Client: What is the target?

Consultant: It is the sulfur carrier subunit of molybdopterin synthase, an enzyme that helps make the molybdenum cofactor. The site is a face of its beta sheet, with adjoining loops and part of a helix.

Client: The target sequence is: MKVLYFAWLRQKIGMSEESIDLPAHVSDVAGLLDWLSDRGPEFADALTHRQVIRVAVNQEHVTFDAPIKAGDEIALFPPVTGG

The starting binder, a nanobody, is: QVQLQESGGGLVQAGGSLRLSCAASERISSRYDMGWFRQGPGKEREFAAAISSSDGSTYYADSVKGRFTISRDNDKNTVYLQMNSLKPDDTAVYYCAAARVIKEGSGWQLLFDDYWGQGTQVTVSS

Predicted structure:
Amino acid sequence: MKVLYFAWLRQKIGMSEESIDLPAHVSDVAGLLDWLSDRGPEFADALTHRQVIRVAVNQEHVTFDAPIKAGDEIALFPPVTGG
Amino acid sequence: QVQLQESGGGLVQAGGSLRLSCAASERISSRYDMGWFRQGPGKEREFAAAISSSDGSTYYADSVKGRFTISRDNDKNTVYLQMNSLKPDDTAVYYCAAARVIKEGSGWQLLFDDYWGQGTQVTVSS
Repeated sequence: MKVLYFAWLRQKIGMSEESIDLPAHVSDVAGLLDWLSDRGPEFADALTHRQVIRVAVNQEHVTFDAPIKAGDEIALFPPVTGG
Repeated sequence: QVQLQESGGGLVQAGGSLRLSCAASERISSRYDMGWFRQGPGKEREFAAAISSSDGSTYYADSVKGRFTISRDNDKNTVYLQMNSLKPDDTAVYYCAAARVIKEGSGWQLLFDDYWGQGTQVTVSS
């Protein structure tokens, strides 16, 4: 699974993208965000306010209850992302 | 650091054609689609066209649909903008940018990082 971080999410987390092995118990976006938040303080801080985070699965904007699987691409971005 | 370099700009008469090229200094990660933006005199920078790196889908601003065609050569890390039926209103600095197309219902939006080219001037005389 590839995870992409944009704008202030990229800056707080300290990376633009990564590959992860999706944990077997993680089946939706919300579960992924919880798992990412537990990785360390920079992730916990970046992901504290879910209402200002948008998510796309394979380039399609979805809600946090959207299912995910190994091989998906997940993008995390704020509601205002353009210049 | 990835660098983007535009070329192919110039002076052309109304009704003419130009082909812009954007070369990346190295393969950009799969997180990026490629796009063209333009900034006319005294105007804000606006979207012109984008092409998805994943499925090759193309996206155009209404002002250029039917006249501009975006294409990509993955072997050369290069994106092209074919501009036909040019009008004086197409006069602008054209910028290549790394972006990410996000689909949302029947529409779409763009995510940007700070990877922009230097721009190439296109001037269309009447």

How should I read the results?

Consultant: Every structure and every effect on binding here is computed, not measured. Numbering is sequential along each chain, with no antibody scheme. Swaps are always in the binder, and each variant is compared with the template, the best design so far.

Client: What does R31Q+D33S+K103L do?

Consultant: It comes out behind in the prediction. Binder R31 lies against target L4, F6 and S16, binder D33 hydrogen-bonds to target Q59, and binder K103 pairs its backbone with target Q59 and H61. The variant has no reliable pose, so which contacts survive is unknown.

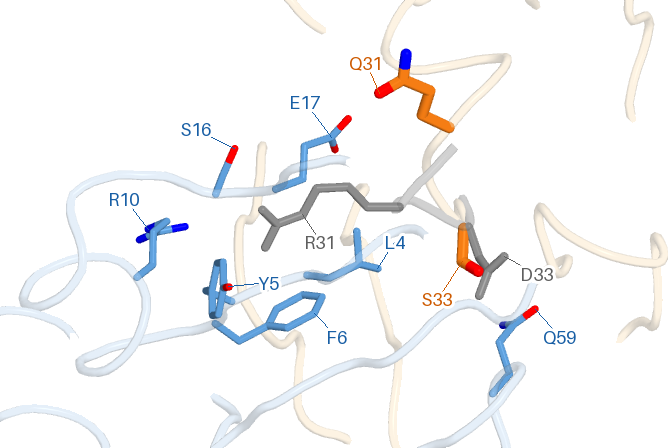
R31Q and D33S overlaid on the template's pose near target L4, F6, S16 and Q59, with old side chains gray, new ones orange and target residues blue. The close-ups each come from a single predicted structure, whose polar contacts are dashed; the text follows the consensus of the predictions, so the two can differ.

Client: And S54I+F112H?

Consultant: This also falls behind. Isoleucine cannot make the hydrogen bond from binder S54 to target Q59, and histidine is more polar than the F112 that rests on target G82. Either might matter, but the pose is too uncertain to say.

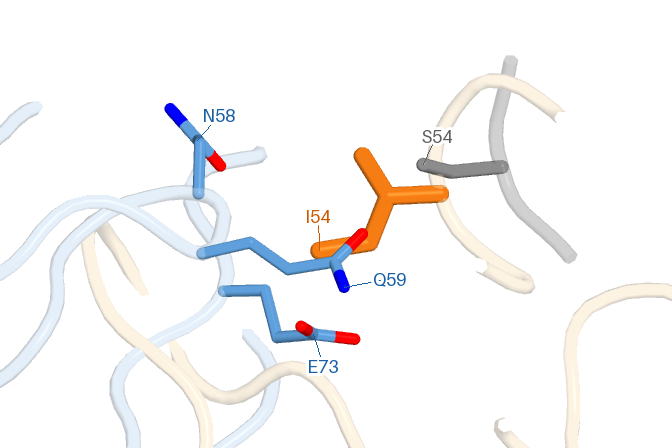
S54I overlaid on the template's pose near target N58, Q59 and E73.

Client: What about K103R+E104D in CDR3?

Consultant: The pair comes out ahead in the prediction and becomes the template. Binder R103 keeps the backbone pairing, adds a hydrogen bond to the backbone of target N58 and leans on target Q59. Binder D104 holds target H61 as glutamate did. The added contacts suggest arginine helps, though neither swap appears alone.

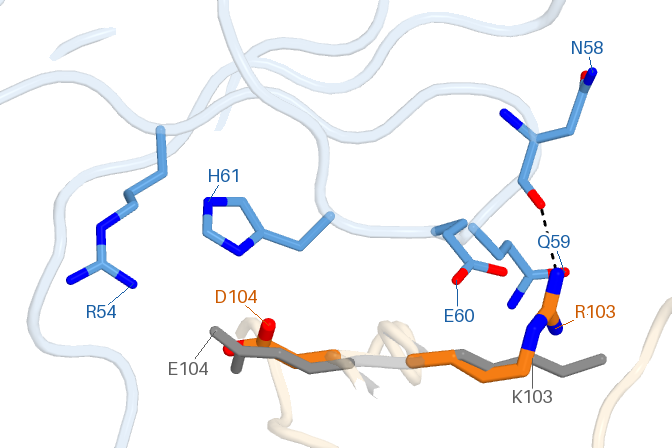
K103R and E104D beside target N58, Q59, E60 and H61.

Client: How does R100Y+V101I fare?

Consultant: The prediction puts it ahead, and both swaps stay. Binder R100 touched target F6 and Q59 and formed a salt bridge with E73. Tyrosine hydrogen-bonds to E73 and extends the packing to target L4 and A75, so a ring with a polar tip seems to suit this partly greasy patch. Binder I101 keeps its backbone bond to target Q59. The pose shifts, costing binder S54 and R103 their bonds to target Q59 and N58, respectively.

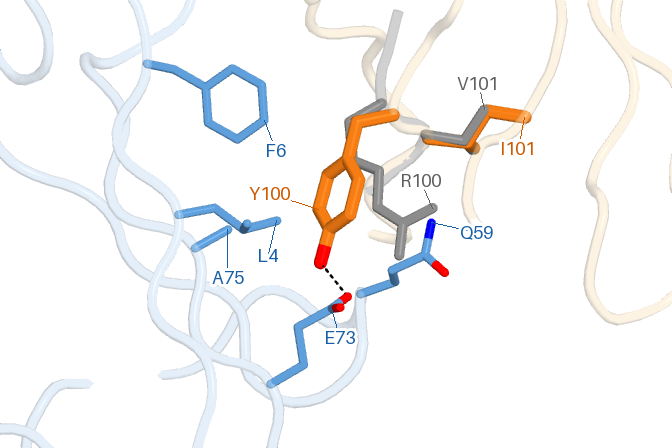
R100Y and V101I with target L4, F6, Q59, E73 and A75.

Client: And S53R+Q109I?

Consultant: It comes out ahead and is carried forward. Binder Q109 touched target V80, while isoleucine settles against target H61 and F77, plausibly a better match of nonpolar side chain to rings. Position 53 makes no steady contact before or after. Binder R103 also regains its bond to target N58.

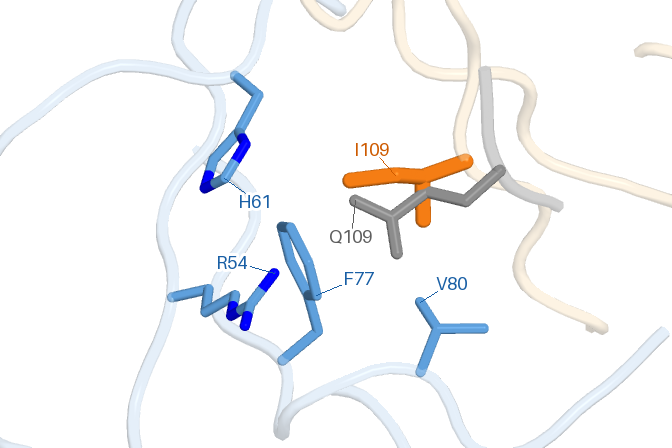
Q109I with target H61, F77 and V80.

Client: What happens with S29F+I102V+D113F?

Consultant: This moves ahead in the prediction, giving a new template. Binder 113 trades a salt bridge with target R10 for packing on L4 and F6, which may extend the hydrophobic contact. Binder V102 keeps target A56, E60 and H61 but loses F77, and position 29 stays clear. Meanwhile binder Y32 gains a hydrogen bond to target E17, and binder D114 packs against target R10.

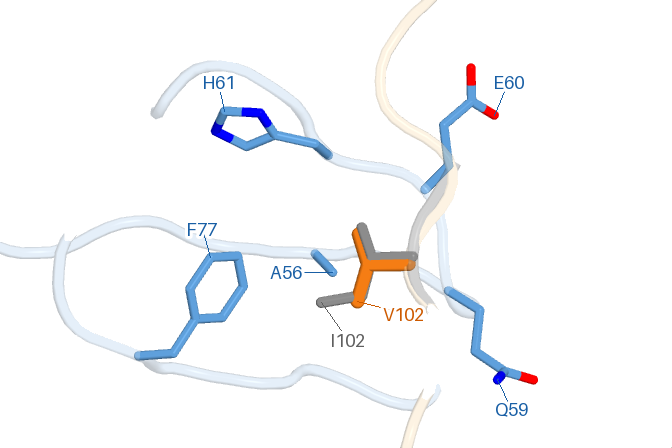
I102V with target A56, E60, H61 and F77.

Client: What about V102I+W108H?

Consultant: It comes out behind. Binder W108 packs on target G82 and G83 and bonds to the G83 backbone, whereas histidine makes no lasting contact. Binder I102 reaches target F77 again, but the pose shifts and binder D104 releases target H61. Losing the large ring may be the cost.

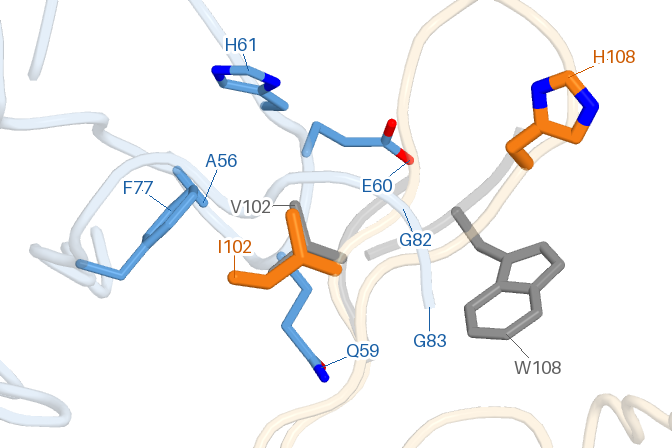
V102I and W108H with target A56, H61, F77, G82 and G83.

Client: And D33N+Y115R?

Consultant: The prediction places it behind. Asparagine loses the hydrogen bond from binder D33 to target Q59, and arginine loses Y115's faint touch on target S16 and E17. Binder R31 and Y32 also let go of target E17, so the polar rim appears weakened.

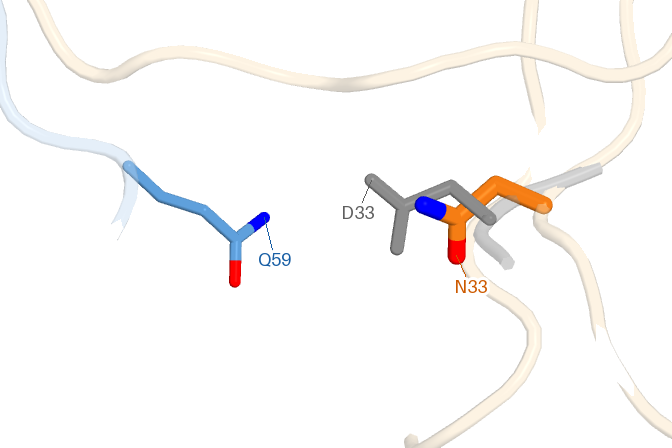
D33N beside target Q59.

Client: How about S54R+D55G+W108Y?

Consultant: That ends up behind too. Binder positions 54 and 55 have no steady contact either way. Tyrosine at 108, like histidine, loses target G82 and G83, suggesting that tryptophan's broader surface fits these glycines better.

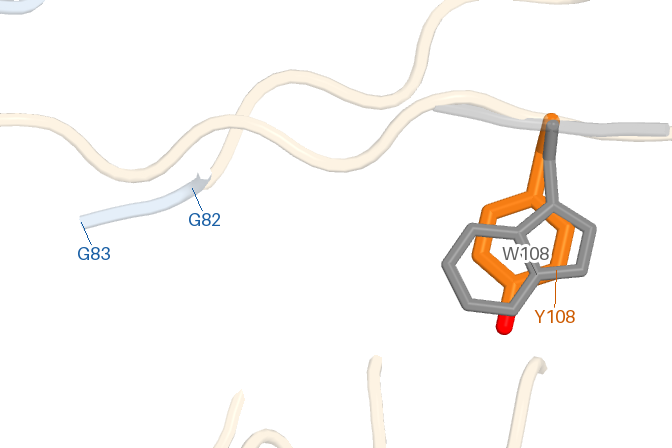
W108Y near target G82 and G83.

Client: What does R103Q+D104T change?

Consultant: It comes out about level, so the template stays. Binder Q103 gives up the salt bridge arginine now makes with target E60 but keeps the backbone pairing. Binder T104 still packs on target H61, without the hydrogen bond. Those side-chain bonds look dispensable.

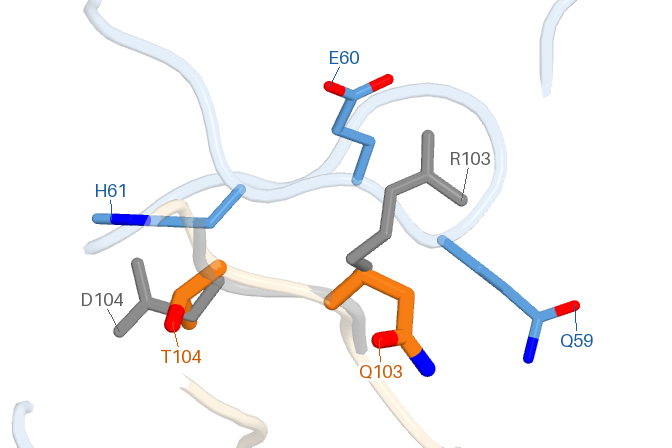
R103Q and D104T with target Q59, E60 and H61.

Client: And Y100K+L111N+F113Y?

Consultant: It falls far behind in the prediction, with no dependable pose. Binder Y100, L111 and F113 all cover target F6, and L111 also meets target F77 and V80. Making them all more polar probably undermines the hydrophobic center.

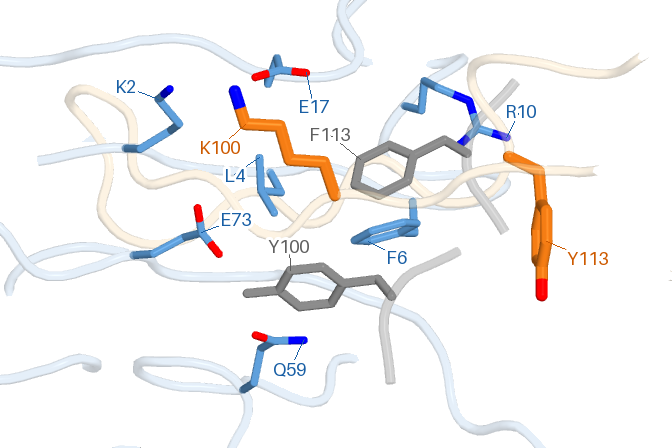
Y100K and F113Y overlaid on the template's pose near target L4, F6 and E73.

Client: What about Y100R+D114R?

Consultant: This comes out far behind, again without a trustworthy pose. It removes binder Y100's ring from target L4, F6 and A75, and replaces D114's salt bridge to target R10 with a potentially repulsive positive charge. The starting design binds with R100 in the model, so arginine there may not be the whole explanation.

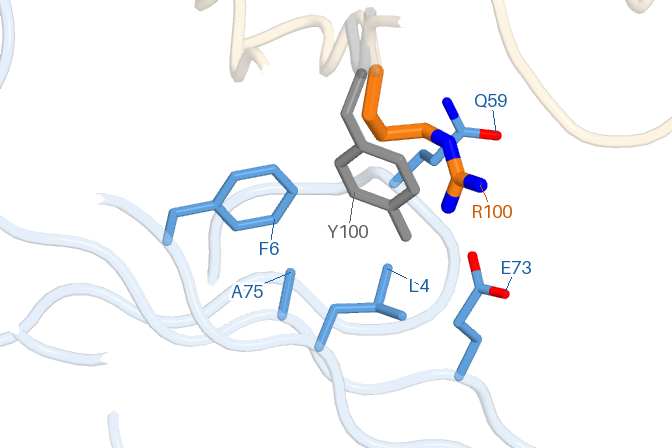
Y100R overlaid on the template's pose near target L4, F6, E73 and A75.

Client: How does R31Y+V102T+D104E do?

Consultant: The prediction leaves it far behind. Binder R31 forms a salt bridge with target E17, despite lying near the positive K2, and tyrosine makes no stable contact. Binder T102 keeps valine's neighbors but brings a hydroxyl against target A56, while binder E104 still holds target H61. The lost bridge or the added polarity could be responsible.

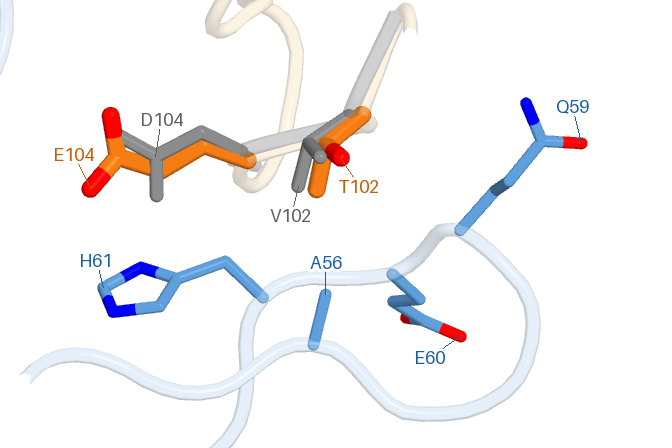
V102T and D104E with target A56, Q59, E60 and H61.

Client: And W108Y+I109P+F113Y?

Consultant: It lands far behind. Binder 108 again loses target G82 and G83, proline at 109 meets target V80 instead of H61 and F77, and tyrosine at 113 keeps target F6 but loses L4. The packing thins in several places, and the blame cannot be divided.

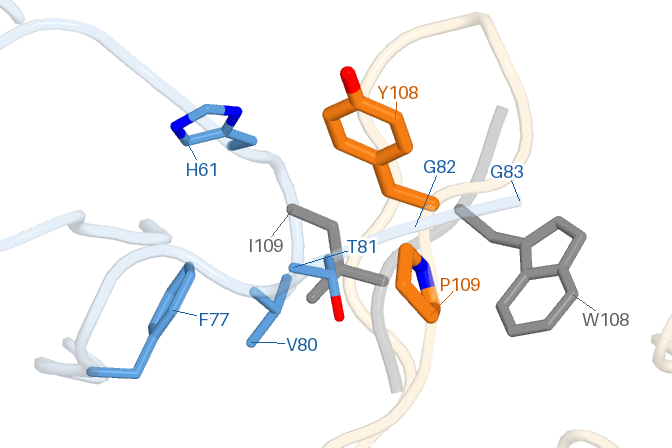
I109P and W108Y with target H61, F77, V80, G82 and G83.

Client: What about R103F+L111H?

Consultant: That comes out far behind in the prediction. Binder F103 keeps the backbone pairing and loses the bridge to target E60, as glutamine did without evident harm. Histidine at 111 loses leucine's hold on target F6, F77 and V80, making it the likelier cause.

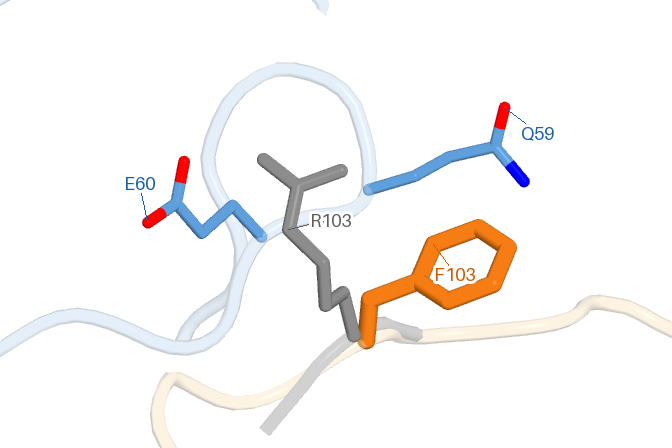
R103F beside target Q59 and E60.

Client: And R103K+F112I?

Consultant: The two designs come out roughly even, and the template is unchanged. Binder K103 preserves the backbone pairing without the bridge to target E60, while binder D104 gains a salt bridge to target R54. Either side chain at 112 only grazes target F6, which may explain the tolerance.

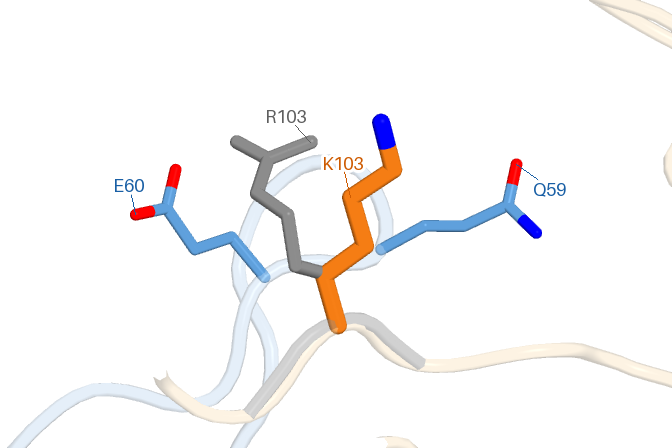
R103K beside target Q59 and E60.

Client: What does D55G+A99I+F113L do?

Consultant: It comes out ahead and becomes the template. Binder L113 keeps target F6 but loses L4, and positions 55 and 99 make no steady contact. However, binder R53 now hydrogen-bonds to target Q59 and forms a salt bridge with E73, though it nears target K2. The benefit may be indirect, through loop positioning.

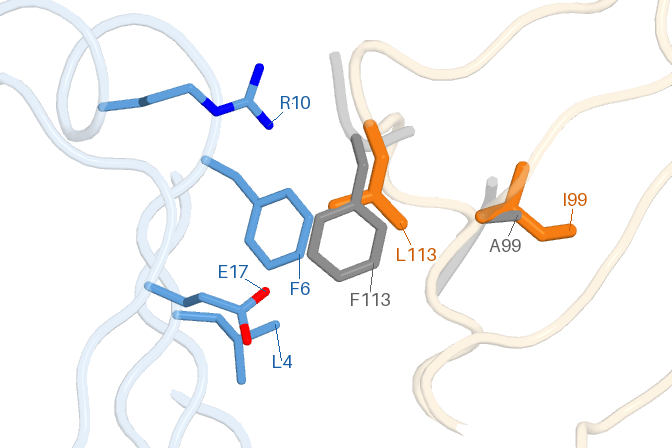
F113L and A99I near target L4, F6, R10 and E17.

Client: And Y32G+L111A?

Consultant: The prediction puts it far behind. Glycine loses binder Y32's hydrogen bond to target E17. Alanine at 111 still touches target F6 and F77, but presumably fills the space less well. Binder R53 and F112 also lose hydrogen bonds to target Q59 and R10, respectively.

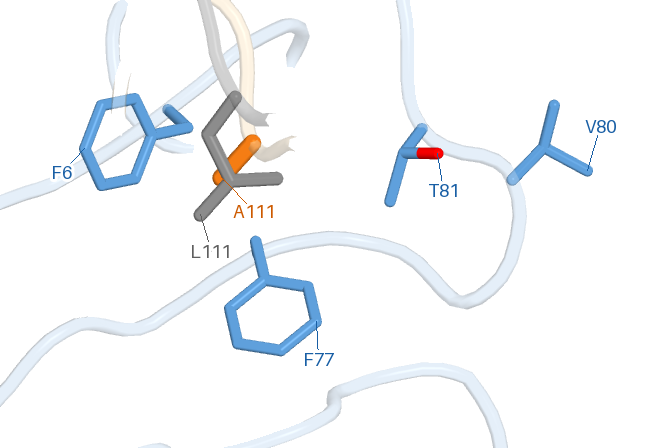
L111A with target F6, F77 and V80.

Client: Which design is best overall?

Consultant: The template formed by D55G+A99I+F113L, which comes out far ahead of the start with a confidently predicted interface. Relative to the start, it carries S29F+S53R+D55G+A99I+R100Y+V101I+I102V+K103R+E104D+Q109I+D113L.

Its sequence is: QVQLQESGGGLVQAGGSLRLSCAASERIFSRYDMGWFRQGPGKEREFAAAISRSGGSTYYADSVKGRFTISRDNDKNTVYLQMNSLKPDDTAVYYCAAIYIVRDGSGWILLFLDYWGQGTQVTVSS

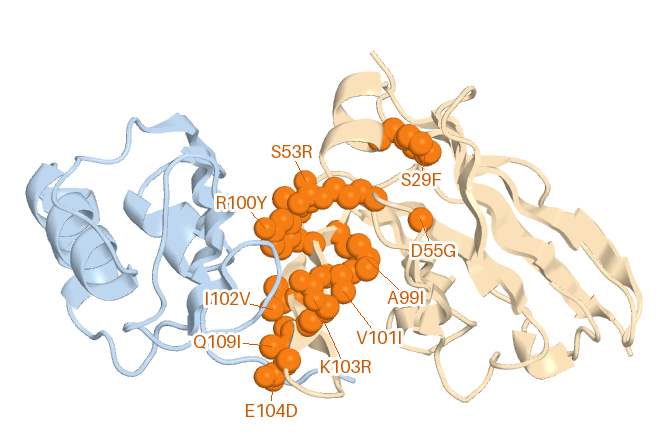
The final complex, with the target pale blue, the binder pale orange and side chains that differ from the start as orange spheres.

Client: So what does this target want from a binder?

Consultant: The predictions favor a CDR3 that covers target L4, F6 and F77. That means tyrosine at binder 100, also bonding to target E73, leucine at 111, and nonpolar side chains at 102, 109 and 113. The binder backbone at 101 and 103 bonds to the target's Q59 to H61 stretch, while the side chains at 103 and 104 have some freedom.

Around the rim, they favor binder R31 and Y32 facing target E17, binder D33 and R53 reaching target Q59 and E73, and binder D114 opposite target R10. Tryptophan is preferred at 108, although its contact is not steady in the final model.

The predictions argue against polar or tiny residues at 111, a positive charge replacing Y100 or D114, proline at 109, and giving up the bonds to target E17. Since the swaps come in groups, each of these preferences remains an inference.